Editing a minibinder against an Escallonia Bet v I family protein

The target is a Bet v I/Major latex protein domain-containing protein from Escallonia, possibly a single domain of it.

Target sequence: MHGVLSSEVTVDVPASEAWDLYGTLKLMDVVIPEFFASIDVLKGDGEVGTVLKLFFNPGALFYAFEETIVTIDEEKMIKETDASKGGYLDMGFNLYRIRYDVIPTGEKSCITRVTVEYDLKEGWISNASHVSLVPFIGFLRVGSVYLLANTQS

Starting binder sequence: NEKAKKAAREFLDFILTLSPEDKKINARAFLALLEKLGLPLSFFDDDGSGGFADELQKVLDEE

Co-folded model of the target and the binder:
């Protein structure tokens, strides 16, 4: 079973400023304190092949998982990370991919978009109910406030 | 900055649609952001609106 969920927010900042947030590990610094218990960088410095270990707050579906950055397209402003160890992969996901896009809409405006793309093994399809955009919309909203507050002058 | 205040209001509107647990997580994320930016919660208050800070605190105080 293949699924794709997406949401977007328009932000009145230059696309390059949004990309500095969403295309780098800075995103984890902006959102980390309350959405996750902690995040460790196991390998890399934000480039393709960077491995992160995300630890969830108590009460989550699983304790932790690893994700790997698999795409950074600087020209198109696209970053993708795949679940690469534990967590979602233990729950029958063949694919659990998060994609951030930044799309210019003017010199001082852009769209910031998050997409969750997933594939569940046959027999595990009921776990689609655990795929939600809600936390990622939260990331986009925190990010929008950050970008706009950080560029006021 | 009116754009940042508008974005904060839109975020609060989103928060108010969430489950009690998700409301608290997102409200705390907003507060953590303000700490990183060195901004008081009152920065986002509008005169005559009943106060952004008061509305956010109500979310944090919910059972």
């Amino acid at each position: 079973m293949h699924g794709v969920l997406s949401s977007e927010v328009t932000v009145d900042v230059p696309a390059s400023e949004a990309w500095d947030l969403y295309g780098t590990l800075k995103l984890m610094d902006v959102v980390i304190p309350e959405f996750f218990a902690s995040i460790d960088v196991l390998k890399g410095d934000g480039e393709v092949g960077t491995v992160l270990k995300l630890f969830f707050n108590p009460g989550a579906l699983f304790y932790a998982f690893e994700e790997t950055i698999v795409t950074i397209d600087e020209e198109k402003m696209i970053k993708e990370t795949d679940a690469s160890k534990g967590g979602y992969l233990d729950m029958g996901f063949n694919l659990y991919r998060i994609r951030y896009d930044v799309i210019p809409t003017g010199e001082k405006s852009c769209i910031t978009r998050v997409t969750v793309e997933y594939d569940l093994k046959e027999g595990w399809i009921s776990n689609a109910s655990h795929v939600s955009l809600v936390p990622f919309i939260g990331f986009l909203r925190v990010g929008s406030v950050y970008l706009l507050a950080n560029t006021q002058s | 900055n009116e754009k940042a205040k508008k974005a904060a209001r839109e975020f609060l509107d989103f928060i108010l649609t969430l489950s009690p647990e998700d409301k608290k997580i997102n409200a705390r994320a907003f507060l953590a952001l303000l700490e990183k930016l060195g901004l008081p919660l009152s920065f986002f208050d509008d005169d005559g609106s009943g106060g952004f800070a008061d509305e956010l605190q109500k979310v944090l105080d919910e059972e």

Every structure and every shift in binding described here is a computed prediction, unconfirmed by measurement.

Problem: Our baseline, the best binder so far, is the starting design. How would editing it with E10L/L37F change its interaction with the target?

Solution: It is predicted to weaken it, so the baseline stays. E10, in the binder's first helix, forms a salt bridge with target R141, which uncharged leucine only grazes. In the second helix, F37 extends the old leucine's contact with target Y146 to A149 and N150. The lost charge pair may outweigh that wider reach.

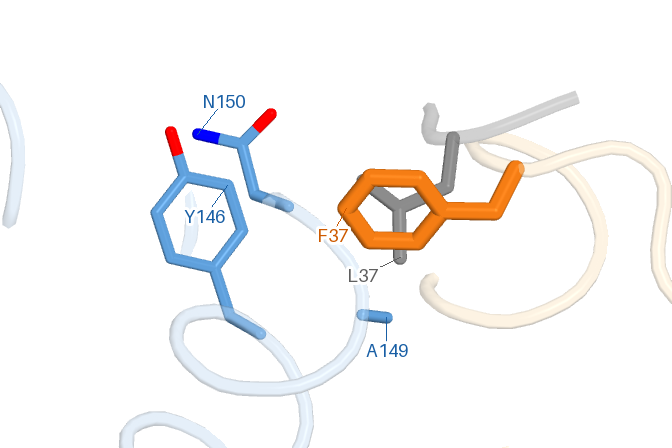
Binder edit L37F beside target Y146, A149 and N150, with the old side chain gray, the new one orange and target residues blue. These views use one predicted model apiece and draw its polar contacts as dashes; only those that persist from model to model count as bonds in the text.

Problem: What is the verdict on A4K/L18M?

Solution: Strongly detrimental in the prediction, and neither edit is kept. Near the start of the first helix, lysine meets target L148 and A149 as alanine does, but brings a charge to a nonpolar patch. In the binder's loop, M18 gives up most of leucine's contact with target V134. Either could contribute.

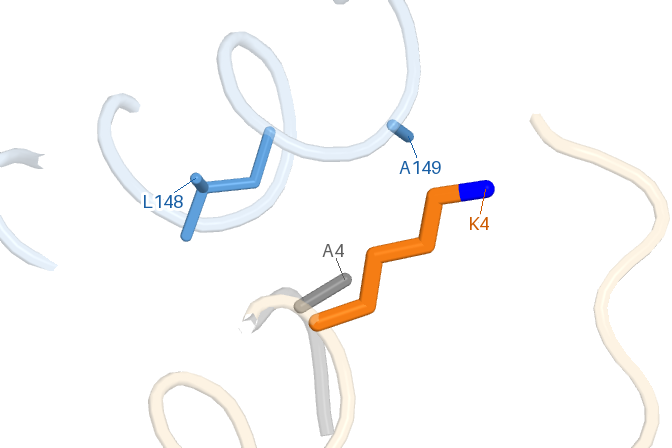
Binder edit A4K with target L148 and A149.

Problem: How does the A8T/F14H/L18E mutant compare with the baseline in affinity?

Solution: It is predicted to fall far short. In the baseline, binder A8 brushes target V145, F14 rests on I137 and L18 on V134. The mutant cannot be placed reliably, so its contacts are unknown. All three edits add polarity opposite hydrophobic residues, a plausible cause.

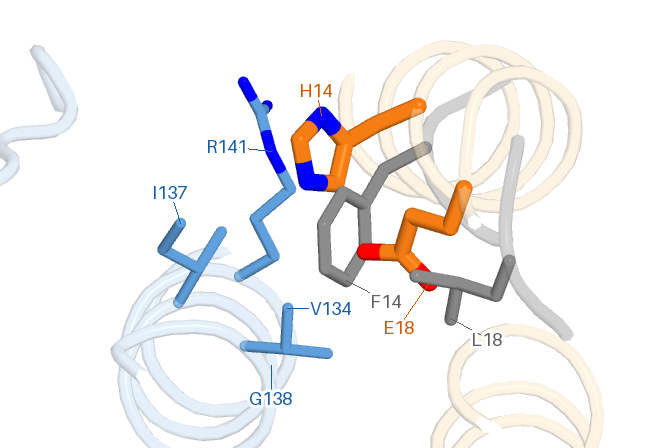
Binder edits F14H/L18E with target V134, I137, G138 and R141.

Problem: Would A4L/F11Y make the binder better?

Solution: Probably, yes: predicted binding improves, and this mutant becomes the baseline. Leucine keeps alanine's contacts with target L148 and A149 and also reaches V145, covering more of a hydrophobic helix face. Further along the binder's first helix, Y11 lies against target R141 and V142 just as phenylalanine does. The contacts point toward L4, though the edits arrive together.

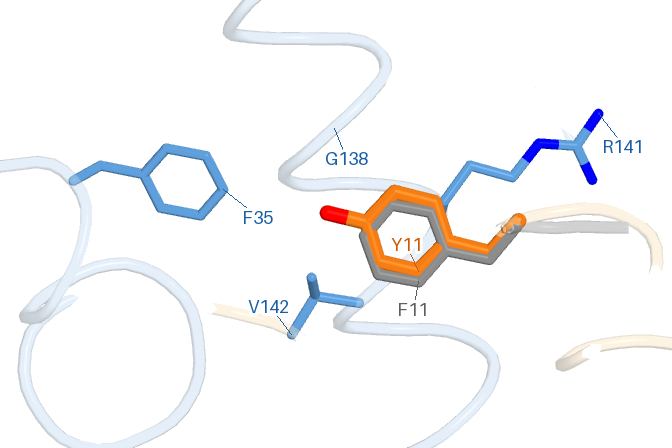
Binder edit F11Y among target F35, G138, R141 and V142.

Problem: Would you expect L33I/E63D to loosen the binder's hold?

Solution: No, the predicted hold is about the same, and the baseline stays. In the second helix, I33 retains leucine's contacts with target V142 and Y146 but loses V145, which binder L37 now touches, perhaps in compensation. Residue 63, at the binder's tail, has no lasting contact in either form.

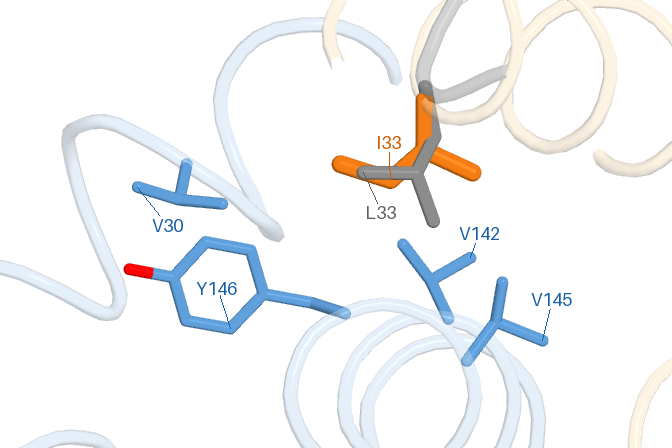
Binder edit L33I with target V30, V142, V145 and Y146.

Problem: How would Y11F/K36S change the interaction?

Solution: It likely wouldn't change the predicted binding, so neither edit is adopted. Either ring at binder position 11 meets target R141 and V142, suggesting that the hydroxyl matters little and that L4 supplies the earlier gain. In the second helix, serine forfeits the salt bridge that K36 makes with target E34 in this baseline, at no evident cost.

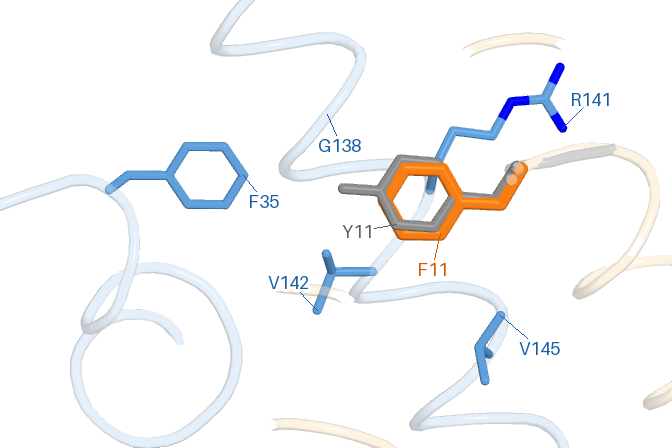
Binder edit Y11F among target F35, G138, R141, V142 and V145.

Problem: What is the verdict on A7Q/I25T/L56M?

Solution: Neutral in the model, leaving the baseline in place. In the first helix, A7 only skims target V145 and L148, whereas glutamine settles against them and hydrogen bonds to S144 and the backbone of T10. Binder T25 keeps isoleucine's contact with target F35, and position 56, in the third helix, stays out of the interface. New hydrogen bonds may gain little when they replace bonds to water.

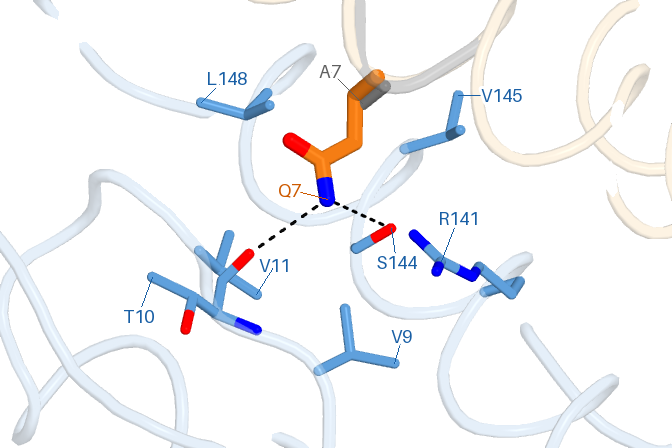
Binder edit A7Q near target T10, S144, V145 and L148.

Problem: Where does L18Q/K36R stand against the baseline in affinity?

Solution: The prediction is a close match, and the baseline is unchanged. R36 preserves lysine's salt bridge with target E34 and adds a hydrogen bond to the V30 backbone. Binder Q18 largely lets go of target V134. So does M18 in A4K/L18M, which makes K4 the likelier culprit there, although R36 could be masking a loss here.

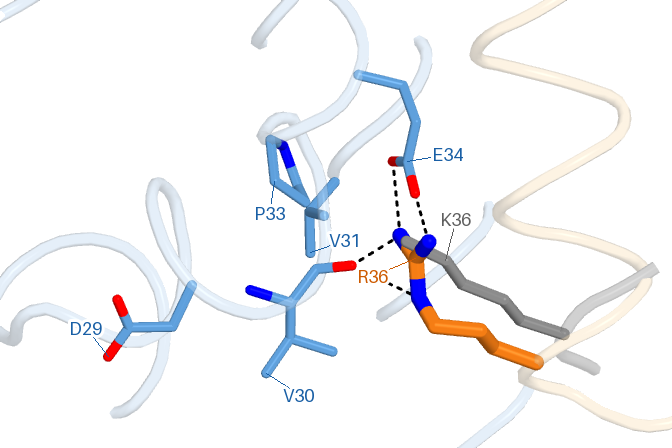
Binder edit K36R near target V30 and E34.

Problem: Would L33F/L34N/K36Y make the binder better?

Solution: Probably not; predicted binding is much worse, and the baseline stays. All three edits lie in the second helix. F33 adds target V30 to leucine's contacts with V142, V145 and Y146, N34 loses leucine's faint touch on V145, and Y36 trades the E34 salt bridge for a brush with Y146. That bridge appears dispensable in the K36S mutant, so crowding by the rings or disrupted packing within the binder seems more plausible.

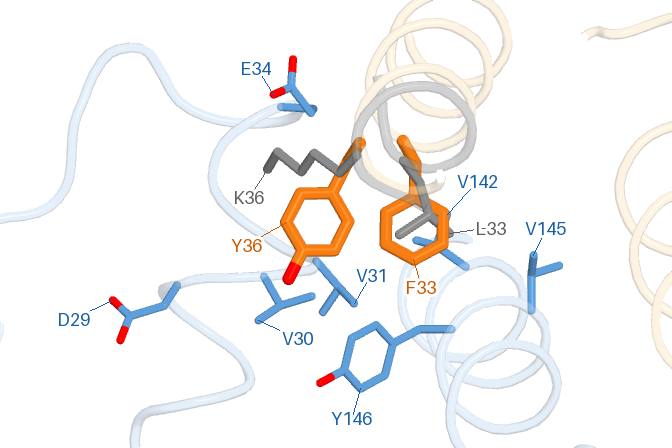
Binder edits L33F/K36Y with target V30, E34, V142, V145 and Y146.

Problem: Would you expect F14L/N26V to loosen the hold?

Solution: Yes, the predicted hold loosens sharply, and we discard both edits. L14 still meets target I137 and adds R141, but lacks phenylalanine's broad face. In the binder's second helix, N26 lies against target F35, while valine leaves it and only skims V134 and G138. The lost ring or the lost F35 contact could be responsible.

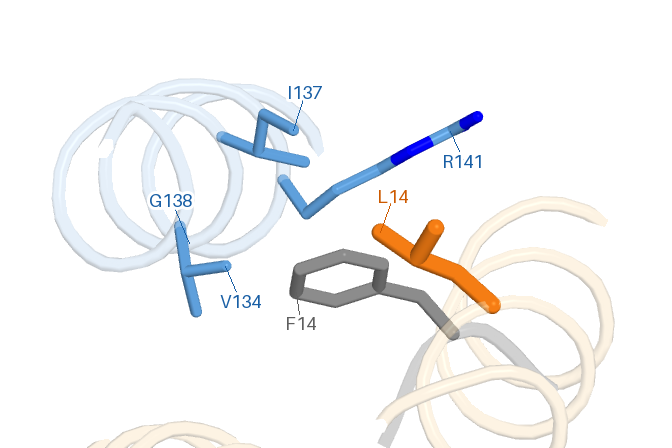
Binder edit F14L with target V134, I137, G138 and R141.

Problem: How would A7Q/F14W/E62S change the interaction?

Solution: Predicted binding hardly moves, so the baseline stands. Binder Q7 again hydrogen bonds to target S144 and the T10 backbone. W14 spreads beyond phenylalanine's contact with target I137 onto V134 and G138, while position 62 in the tail stays clear of the target. The contacts do not explain why this larger footprint earns nothing.

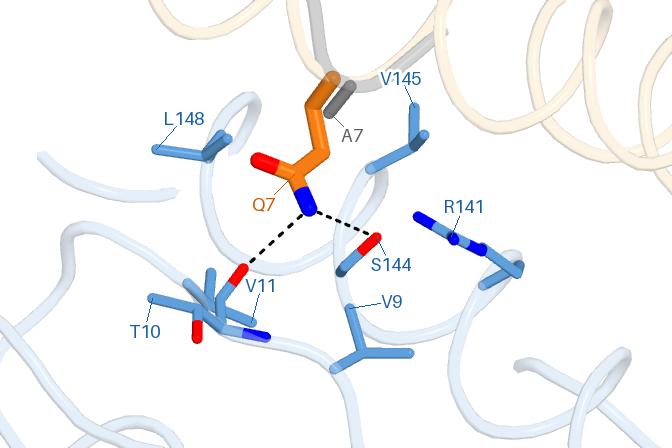
Binder edit A7Q near target T10, S144, V145 and L148.

Problem: What is the verdict on L4V/I25Q?

Solution: Detrimental by prediction, so the baseline keeps L4 and I25. The shorter valine touches target L148 and A149 but no longer reaches V145. Binder Q25 stays against target F35 and adds a hydrogen bond to its backbone. Since the visible loss is at position 4, side-chain reach is the natural suspect.

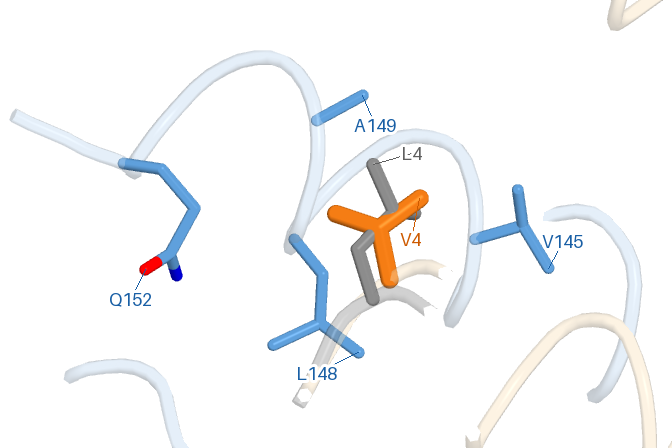
Binder edit L4V with target V145, L148, A149 and Q152.

Problem: How does D22S/A29K/K36H compare with the baseline in affinity?

Solution: It is expected to fall short, and is set aside. Along the binder's second helix, position 22 moves from target V134 to E34, position 29 leaves F35 for I32, and H36 loses the E34 salt bridge. Binder E10 also loses target R141, and binder I25 loses F35. Such scattered changes suggest that lysine, replacing a small alanine, may shift the whole binder.

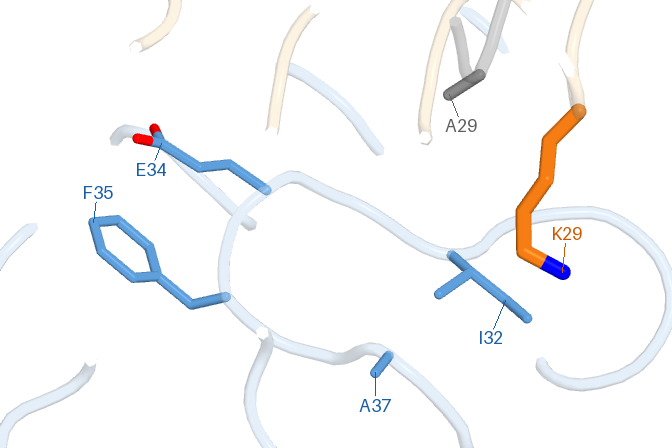
Binder edit A29K with target I32, E34, F35 and A37.

Problem: Would L4V/A32V make the binder better?

Solution: Probably not; it looks worse in the prediction, and the baseline holds. In the second helix, V32 touches target E34 just as alanine does, while V4 again misses target V145. The same loss with a different companion edit strengthens the inference that leucine's length matters.

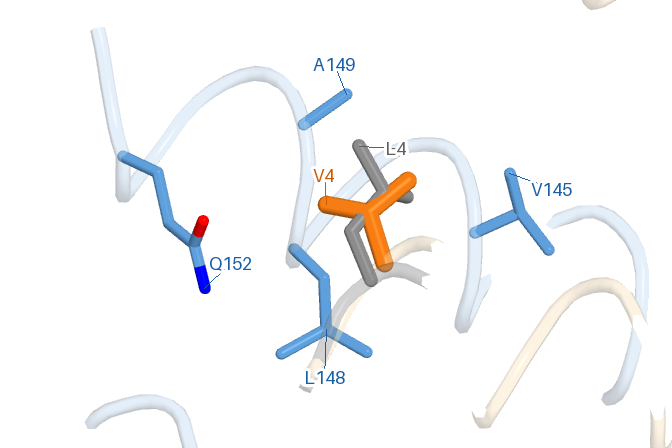
Binder edit L4V with target V145, L148, A149 and Q152.

Problem: Would you expect A29M/F30Y to loosen the hold?

Solution: Yes, and the predicted loss is large, so neither edit survives. M29 reaches target F139 and V142 in place of alanine's partner F35, and binder N26 loses F35 too. Binder Y30 keeps phenylalanine's contact with target V145. As with lysine, a long side chain at 29 may unseat the helix, though the added hydroxyl at 30 could also be costly.

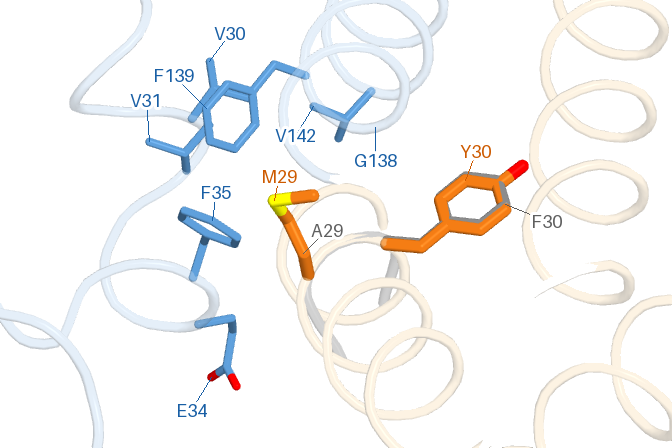
Binder edits A29M/F30Y with target V30, E34, F35, F139 and V142.

Problem: How would Y11W/N26S/K36Y change the interaction?

Solution: The model says it would weaken it, so the baseline remains. Binder W11 meets the same target R141 and V142 as tyrosine, S26 retains only a trace of asparagine's contact with F35, and Y36 exchanges the E34 salt bridge for contact with V30. Slipping from F35 is a recurring suspect, but the blame cannot be assigned to one edit.

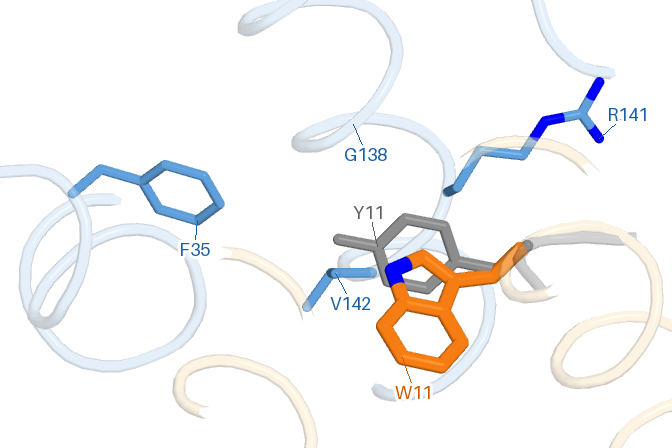
Binder edit Y11W among target F35, G138, R141 and V142.

Problem: What is the verdict on F14V/N26A/L34Y?

Solution: Highly detrimental as computed, and the baseline stays. No dependable bound structure emerges, so we can reason only from the old contacts. The edits shrink the binder side chains that meet target I137 and F35, and put a bulky ring where L34 just reaches V145. Both lost packing and crowding are possible.

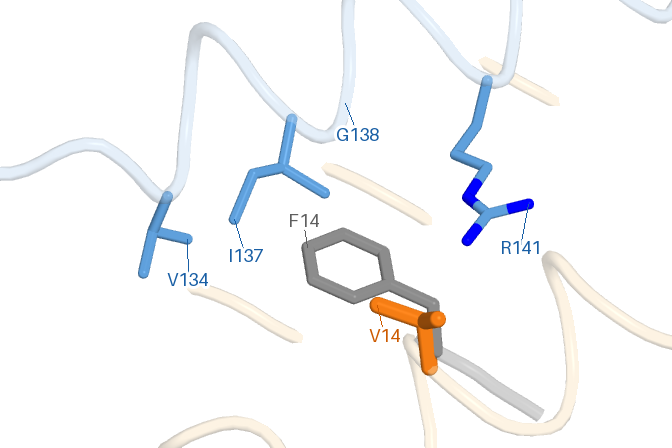
Binder edit F14V with target V134, I137, G138 and R141.

Problem: How does F14W/F30L/K36R compare with the baseline in affinity?

Solution: It is predicted to outperform it, and becomes the new baseline. Binder W14 covers target V134 and G138 as well as I137, where glycine's missing side chain plausibly leaves room for the larger ring. L30 gives up phenylalanine's contact with target V145, and R36 hydrogen bonds to the V30 backbone in place of lysine's E34 salt bridge. F14W and K36R each appear earlier in neutral mutants, so the gain may come from F30L or from the combination; the contacts do not settle it.

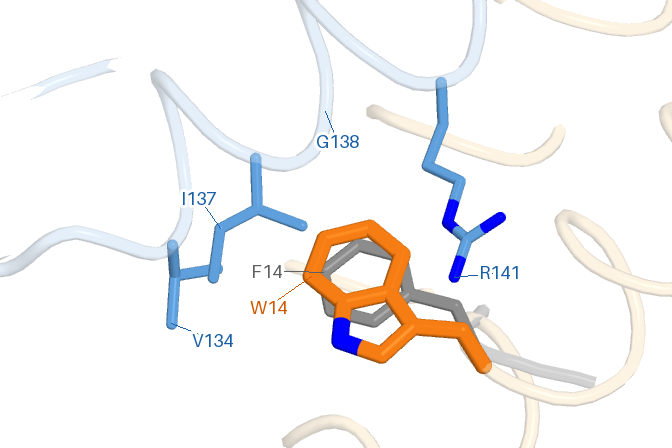
Binder edit F14W with target V134, I137, G138 and R141.

Problem: Would L4R/W14T/R36Y make the binder better?

Solution: Probably not; predicted binding is far weaker, and the baseline stays. Binder R4 hydrogen bonds to the backbone of target L148 and A149 but loses V145. T14 gives up tryptophan's broad coverage and only grazes target I137 and R141, while Y36 swaps the V30 hydrogen bond for a glancing contact with Y146. The new polar bonds seem a poor exchange for so much hydrophobic contact.

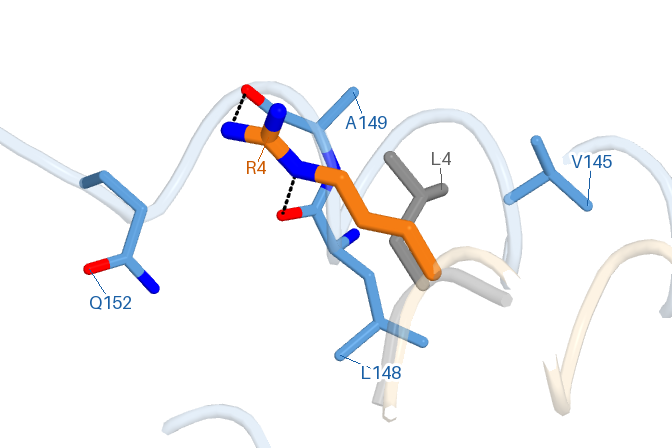
Binder edit L4R with target V145, L148, A149 and Q152.

The best design overall carries A4L/F11Y/F14W/F30L/K36R and is predicted to bind better than the start.

Final binder sequence: NEKLKKAAREYLDWILTLSPEDKKINARALLALLERLGLPLSFFDDDGSGGFADELQKVLDEE

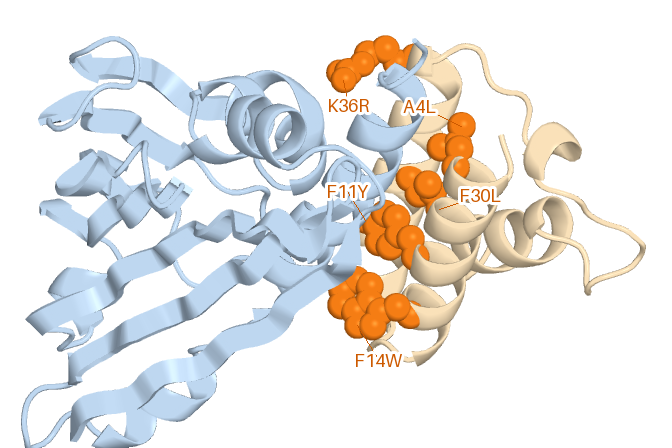
The final complex, with the target pale blue, the binder pale orange and side chains that differ from the start as orange spheres.

What does this target want? The predictions favor nonpolar coverage of its helical stretch from V134 to A149. On the binder's first helix, that means leucine at 4, long enough to reach target V145, phenylalanine or tyrosine at 11 against R141 and V142, and tryptophan or phenylalanine at 14 over I137. They also favor keeping binder E10 opposite target R141.

On the second helix, they favor asparagine at 26 and a small alanine at 29 beside target F35, and leucine or isoleucine at 33 against V142 and Y146. Binder position 30 accepts leucine, and 36 accepts arginine, lysine or serine. Extra hydrogen bonds from binder position 7 and edits at the tail bring no clear predicted benefit.

The edits to avoid are those that recur in mutants with weaker predicted binding: valine or a positive charge at binder position 4, anything smaller than phenylalanine at 14, replacement of N26 or L34, long side chains at 29, and tyrosine at 36. Each is seen only alongside other edits, so these preferences remain inferences.